Researcher: A histidine of the kind that relays phosphate during bacterial sugar uptake lies in the site on our target, PTS glucose transporter subunit IIA from Clostridium sp. The binder is a nanobody, numbered sequentially rather than by an antibody scheme.

Target sequence: MFNIFKKKKDLKAICNGKCIPLESVNDDVFSSKMMGDGIAIIPTSTTVVSPAKGKVTMIMEASKHALSILSEDGLELLIHIGLDSVKLNGEGFKLLIKVDEEVNVNTPLIEFDAKLLKENNIDSTIMLIITNDVEIKKACIDEDVIAGESVIVQY

Starting nanobody: QVQLVESGGGLVQPGGSLRLSCAASGILDIGSRAGWYRQAPGKQRELVARSKYLFSTDYADSVKGRFTISRDNDKSTVYLQMNSLKPEDTAVYYCNIEQYDYAERKWITSWGQGTQVTVSS

Modelled complex:
Amino acid sequence: MFNIFKKKKDLKAICNGKCIPLESVNDDVFSSKMMGDGIAIIPTSTTVVSPAKGKVTMIMEASKHALSILSEDGLELLIHIGLDSVKLNGEGFKLLIKVDEEVNVNTPLIEFDAKLLKENNIDSTIMLIITNDVEIKKACIDEDVIAGESVIVQY
Amino acid sequence: QVQLVESGGGLVQPGGSLRLSCAASGILDIGSRAGWYRQAPGKQRELVARSKYLFSTDYADSVKGRFTISRDNDKSTVYLQMNSLKPEDTAVYYCNIEQYDYAERKWITSWGQGTQVTVSS
């Protein structure tokens, strides 16, 4: 069998912004990697998109700030918008997707109101976490990225 | 700290089933950790099941395959489905939640009051 169908093992940017190491996030829950390894983005856009082809497996329906995706490669991905943003009780977030829907790279997932977050002193840093046992080979650090285009994680 | 209220305990015959619920007073973010413990008379409290975020779970060997922990994030509720119950499962069952307190910048643990489960023929 030819290896011409070999799939790249990468994740695309979930928003426009600047990639930073997960360890640099000012939130011990994420920076300690207790939920897994990953990357964070300081956003410059307000539409969060899927980093991979897969299916949405969980959404925080009331607070609307986080969801999970099972990728085609078997990665369990958690996307969490903002630090301590659960306390907004869904204000400033709009779900664009439903549980069990199939997604592709760049499929819109959640829209957030950056002004409202800022007014409530909520840091809008967005985390992308691999919650299952998959090793990250390379992650984007201190680079500007474009949603759905830039590679942010290679695994 | 969140307030935790367990329910769903009771008297059941061997082989029966119960579903325990633990309702939290506020929304539990994904990073919070939930668990069920039990204490039989004259024994130490022991771990039954623990859920760390989405899919990471631990079970005591004595309950594997019979008990299932789950959570409903929208209702801030943690469940313990208990099947194929045995007399040795008789105990007071306690729910706990470990969560990060951003004001004090430390992990805190909250416990419920407990709910009695009695398995008797």

How does the nanobody meet that histidine?

Modeller: Its Asp29 hydrogen-bonds to it, target His80, and to neighbouring His65. Around them the target offers methionines, valines, a leucine and several acidic residues. All structures and binding outcomes here are computed, not measured.

Researcher: Take Leu28Ile/Trp107Ala. Binder Leu28, in CDR1, only grazes target Met60, while Trp107, in CDR3, rests on target Val29 and Met34. Is this variant predicted to outperform the starting design?

Modeller: No, it underperforms, and no reliable pose emerges. Losing the large ring over a hydrophobic patch could explain that, but the two mutations can't be separated.

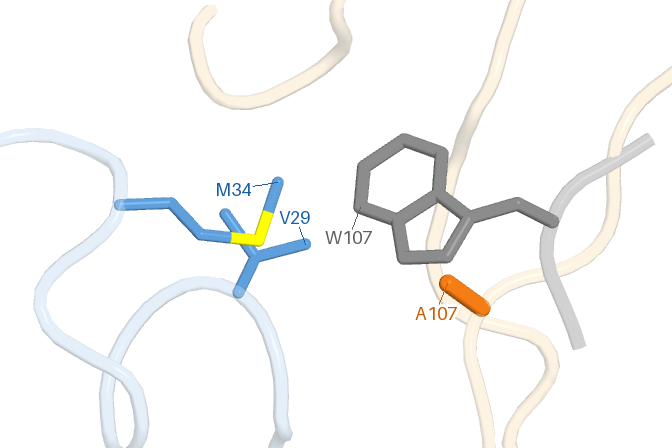
Trp107Ala beside target Val29 and Met34, with the old side chain gray, the new one orange and target residues blue. These views use one predicted model apiece and draw its polar contacts as dashes; some don't hold up in repeat predictions, and the text doesn't count them.

Researcher: In CDR2, Tyr53 lies against target Met35 and Thr131. What would you expect Tyr53Gly to do to binding?

Modeller: Probably nothing. Glycine makes no lasting contact, so the ring seems dispensable. Elsewhere, binder Arg105 trades its salt bridge with target Asp28 for a hydrogen bond to Asn26. The starting design remains the running best.

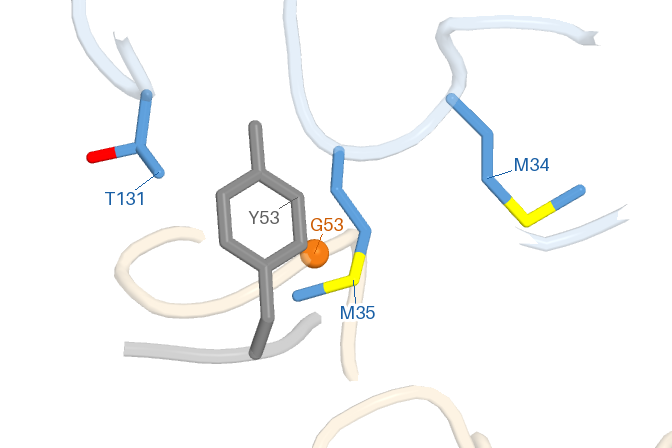
Tyr53Gly with target Met34, Met35 and Thr131.

Researcher: Ile27, in CDR1, packs against target Val86. Where does Ile27Asp land relative to the running best?

Modeller: Far below it in predicted binding, with no dependable pose. A carboxylate is costly to strip of water, and a valine probably offers nothing in return.

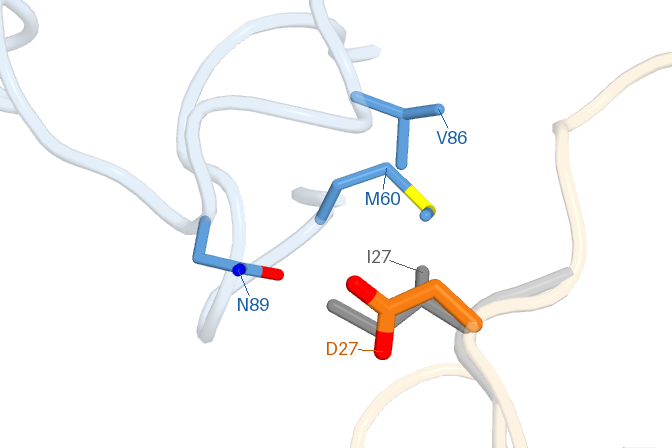
Ile27Asp laid onto the earlier design's pose, with target Met60, Val86 and Asn89.

Researcher: Tyr53Phe removes the hydroxyl from the ring touching target Met35 and Thr131. Is it predicted to be a stronger binder than the running best, or a weaker one?

Modeller: Neither; it comes out about equivalent. Phenylalanine keeps Met35 but loses Thr131, and binder Arg105 again moves from target Asp28 to Asn26. The hydroxyl appears to add little.

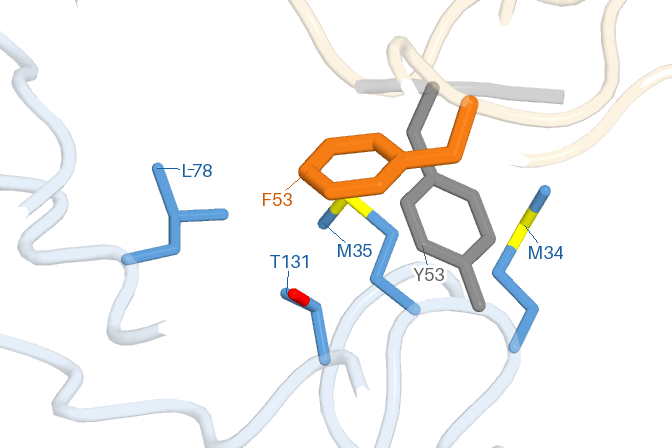
Tyr53Phe with target Met34, Met35, Leu78 and Thr131.

Researcher: Ile30Gln/Tyr53Phe pairs that mutation with one in CDR1, where Ile30 sits against target Met58, Met60 and Leu78. Does it outperform the running best?

Modeller: No, it is predicted to bind far worse, and its placement is uncertain. Tyr53Phe alone is neutral, which points to the glutamine. Its polar amide probably suits those greasy side chains poorly.

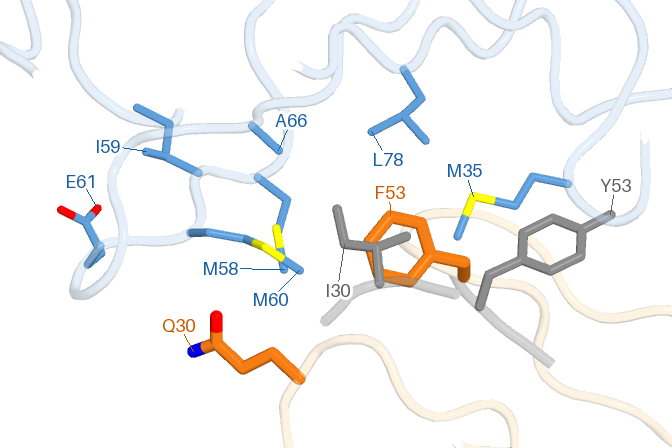
Ile30Gln/Tyr53Phe with target residues including Met35, Met58, Met60 and Leu78.

Researcher: What would you expect from Tyr53His, a smaller, more polar ring in place of the one on target Met35 and Thr131?

Modeller: Probably no change in binding. Histidine only brushes those residues, and binder Arg105 loses its salt bridge to target Asp28. With glycine, phenylalanine and histidine all tolerated, neither the tyrosine nor that bridge looks essential.

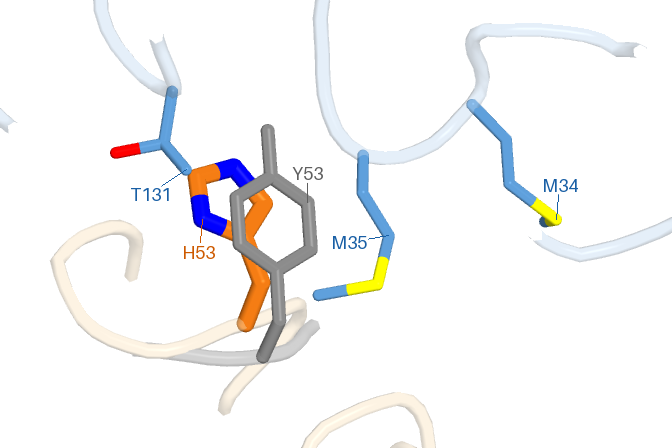
Tyr53His with target Met34, Met35 and Thr131.

Researcher: Phe55, also in CDR2, leans on target Glu76. Where does Phe55Gly land?

Modeller: Far below the running best, the prediction says, and without a trustworthy pose. The Glu76 contact hardly explains so large a drop. The ring may also support the loop, which glycine would make more flexible.

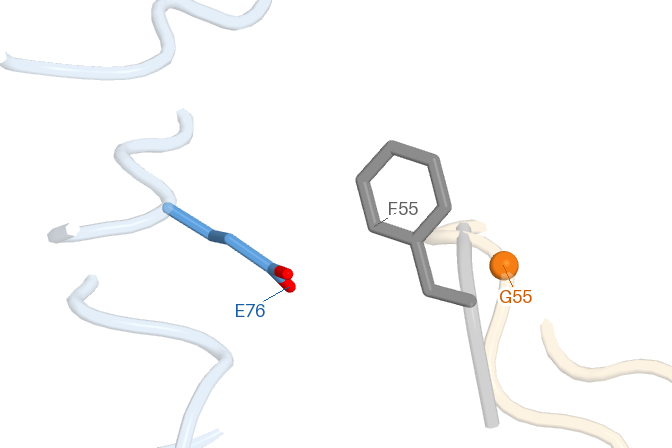
Phe55Gly laid onto the earlier design's pose, with target Glu76.

Researcher: Consider Asp29Tyr/Ile30Phe. Binder Asp29 bonds to target His65 and His80 and touches Val86, while Ile30 contacts Met58, Met60 and Leu78. Stronger or weaker?

Modeller: Weaker, as modelled, with no settled pose. Two bulky rings may crowd the site, and the carboxylate is gone, but I can't assign the loss to either mutation.

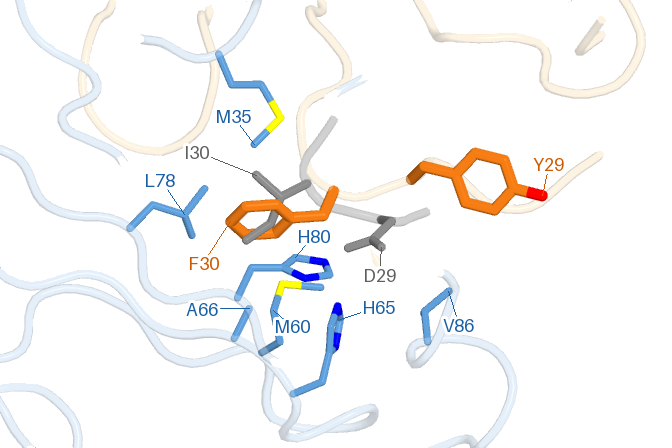
Asp29Tyr/Ile30Phe with target residues including Met60, His65, Leu78, His80 and Val86.

Researcher: Asp29Leu changes only the residue bonded to the target's two histidines. Does it outperform the running best?

Modeller: No, predicted binding falls sharply, and no convincing pose remains. Leucine is roughly aspartate's shape but its side chain can't accept hydrogen bonds, so the bonds to His65 and His80 probably anchor the loop.

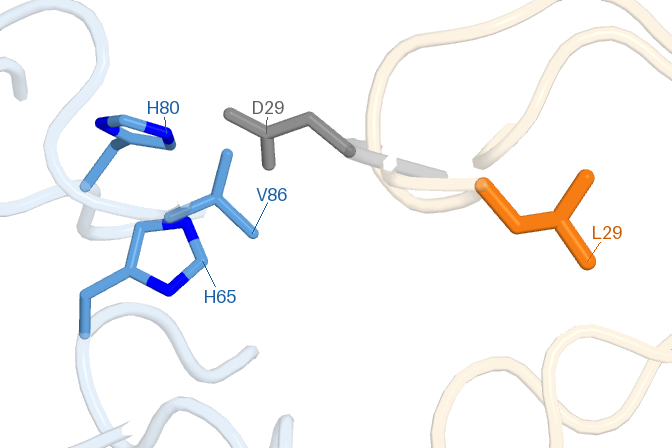
Asp29Leu laid onto the earlier design's pose, with target His65, His80 and Val86.

Researcher: What would you expect from Ile30Pro/Tyr102Lys? Ile30 touches target Met58, Met60 and Leu78. Tyr102, in CDR3, hydrogen-bonds to target Asp27 and packs against it and Asp84.

Modeller: Probably weaker binding, and the pose is unresolved. Lysine might seem suited to those aspartates, but it gives up the ring's packing, and proline may distort CDR1. Either could be responsible.

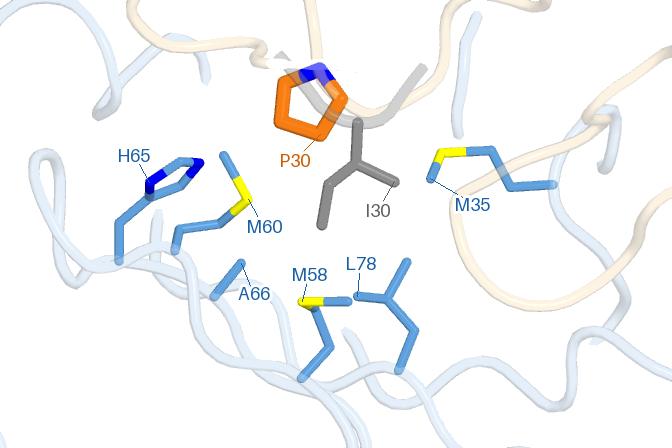
Ile30Pro with target residues including Met35, Met58, Met60 and Leu78.

Researcher: Ile30Val takes one carbon off the side chain against target Met58, Met60 and Leu78. Where does it land?

Modeller: Far above the running best in predicted binding, so it is carried forward. Valine keeps Met60 and Leu78 and exchanges Met58 for Met35, while binder Ile27 gains target Ser63. I infer a snug hydrophobic space where a smaller branched residue lets the loop seat better.

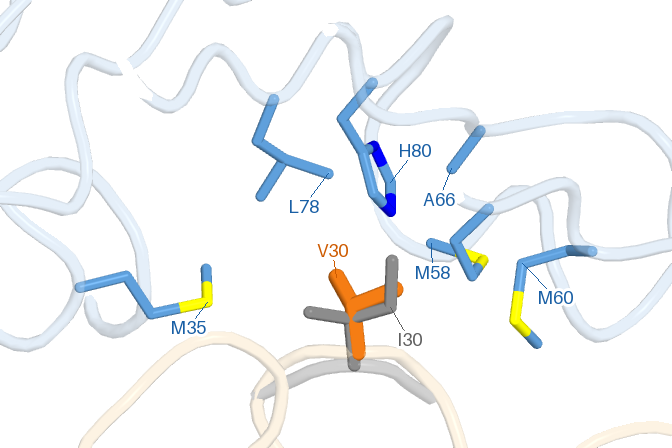
Ile30Val with target residues including Met35, Met58, Met60 and Leu78.

Researcher: In the Ile30Val design, CDR2's Leu54 rests on target Thr131. Does adding Leu54Pro make a stronger binder or a weaker one?

Modeller: A weaker one, by prediction. Proline touches target Met58, and binder Lys52 gains a hydrogen bond to the backbone of target Met34, but binder Ile27 loses target Ser63. Proline's rigidity may shift the fit by more than the new contacts repay.

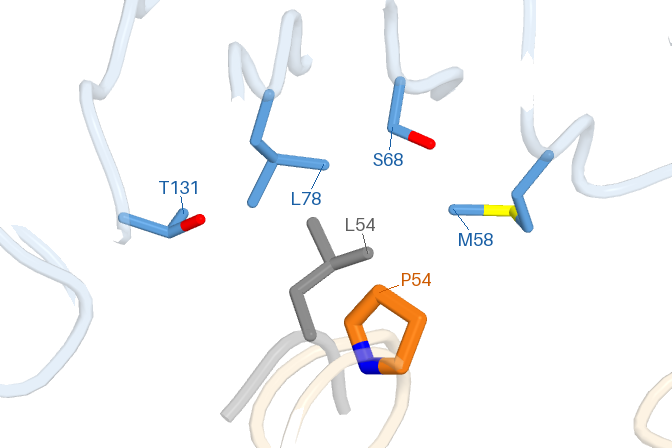
Leu54Pro with target Met58, Ser68, Leu78 and Thr131.

Researcher: Arg33, in CDR1, packs against target Met34. Does Arg33Tyr outperform the running best?

Modeller: No, it is expected to underperform. Tyrosine still touches Met34, so the contacts leave the loss unexplained.

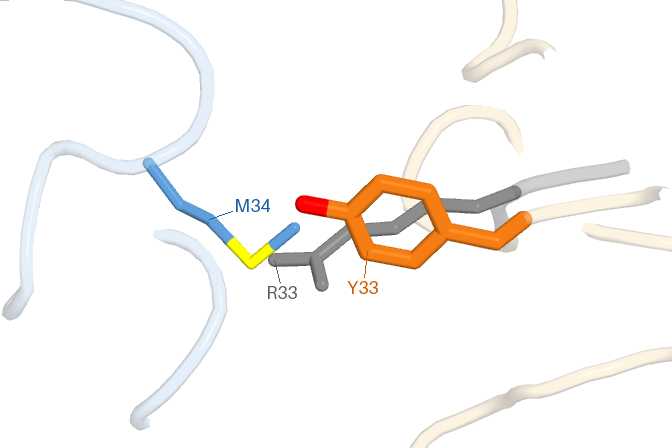
Arg33Tyr with target Met34.

Researcher: What would you expect from Asp29Asn/Val30Tyr? Asp29 bonds to target His65 and His80, and Val30 sits among target Met35, Met60 and Leu78.

Modeller: Probably much weaker binding, with no pose to rely on. Asparagine drops the charge and tyrosine may overfill the space. Because they come together, this doesn't show whether asparagine alone could serve.

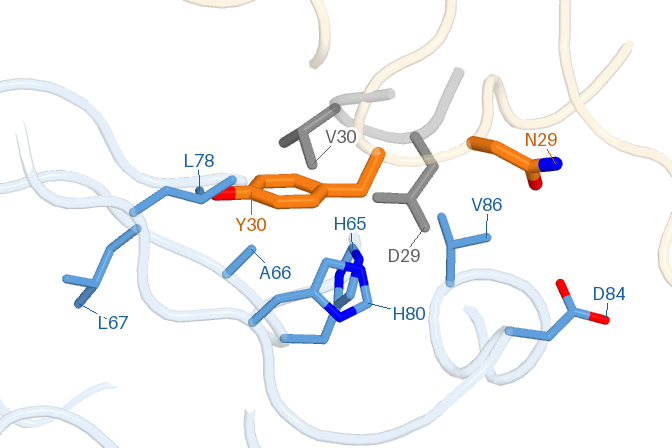
Asp29Asn/Val30Tyr laid onto the earlier design's pose, with target residues including His65, Leu78, His80 and Val86.

Researcher: In Lys52Arg/Trp107Phe, CDR2's Lys52 starts with no persistent target contact, and Trp107 covers target Val29 and Met34. Where does this variant land?

Modeller: Above the running best in the prediction, and both mutations are kept. Arginine packs against target Met34 and Met35, while phenylalanine retains Val29 and Met34. Arginine's long, flat-ended side chain may cover the methionines, and a smaller ring may suffice, but neither mutation can take the credit alone.

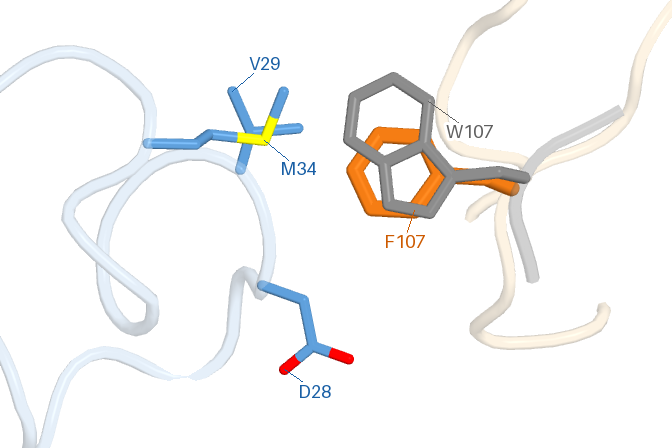
Trp107Phe with target Asp28, Val29 and Met34.

Researcher: Tyr100, in CDR3, hydrogen-bonds to target Asp28 and packs against it and Val29. Is Tyr100Arg a stronger binder or a weaker one?

Modeller: A weaker one, as computed. Arginine keeps both packing partners and forms a salt bridge with Asp28, yet binder Arg52 loses target Met34. A charge pair near solvent may be worth less than a well-seated ring.

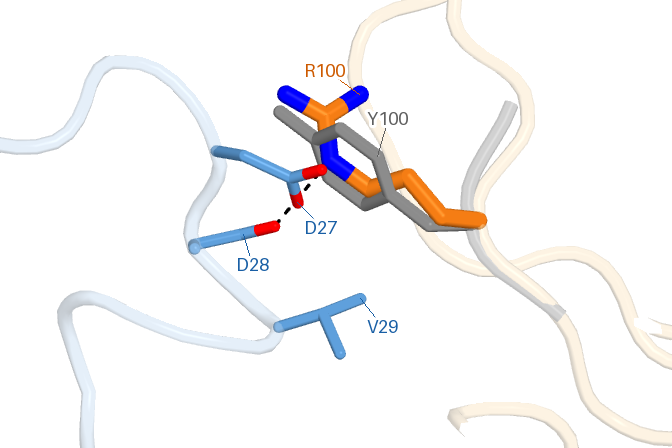
Tyr100Arg with target Asp27, Asp28 and Val29.

Researcher: Which design is best overall?

Modeller: Ile30Val/Lys52Arg/Trp107Phe. It is predicted to bind far better than the start, although confidence in its interface is only moderate.

Final nanobody: QVQLVESGGGLVQPGGSLRLSCAASGILDVGSRAGWYRQAPGKQRELVARSRYLFSTDYADSVKGRFTISRDNDKSTVYLQMNSLKPEDTAVYYCNIEQYDYAERKFITSWGQGTQVTVSS

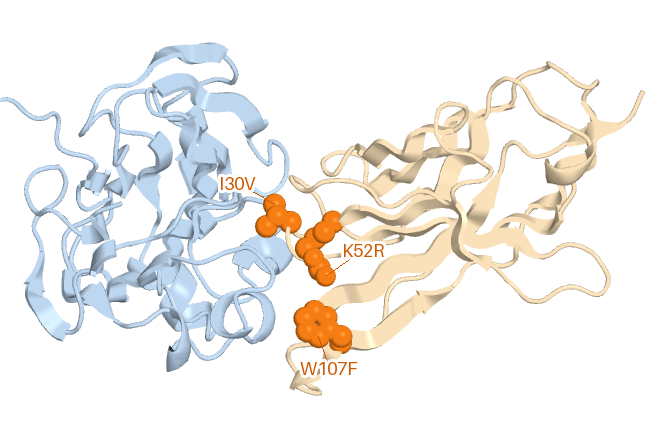
The final complex, with the target pale blue, the binder pale orange and the side chains that differ from the start as orange spheres.

Researcher: What does this target want from a binder?

Modeller: The predictions favor a precise CDR1: hydrophobic Ile27 against target Val86, the Asp29 carboxylate on target His65 and His80, and compact Val30 among target Met35, Met60 and Leu78. They disfavor aspartate at binder position 27 and leucine at 29. Variants with glutamine, proline or an aromatic at 30 also fare worse, though always alongside another mutation.

In CDR2 they favor keeping Leu54 and Phe55, which finally rest on target Met58 and Leu78, and on Met35 and Thr131, respectively. Binder position 53 is tolerant. Arg52 and Phe107 are favored as a pair around target Met34, and Arg33 is preferred to tyrosine there.

At the acidic edge, binder Tyr100 and Tyr102 hydrogen-bond to target Asp28 and Asp27, while framework Asp74, never varied, bonds to the backbone of target Glu61 and Ala62. The predictions favor keeping the tyrosines, most clearly Tyr100, and avoiding glycine at 55, proline at 54 and positive charges placed merely because an aspartate is near.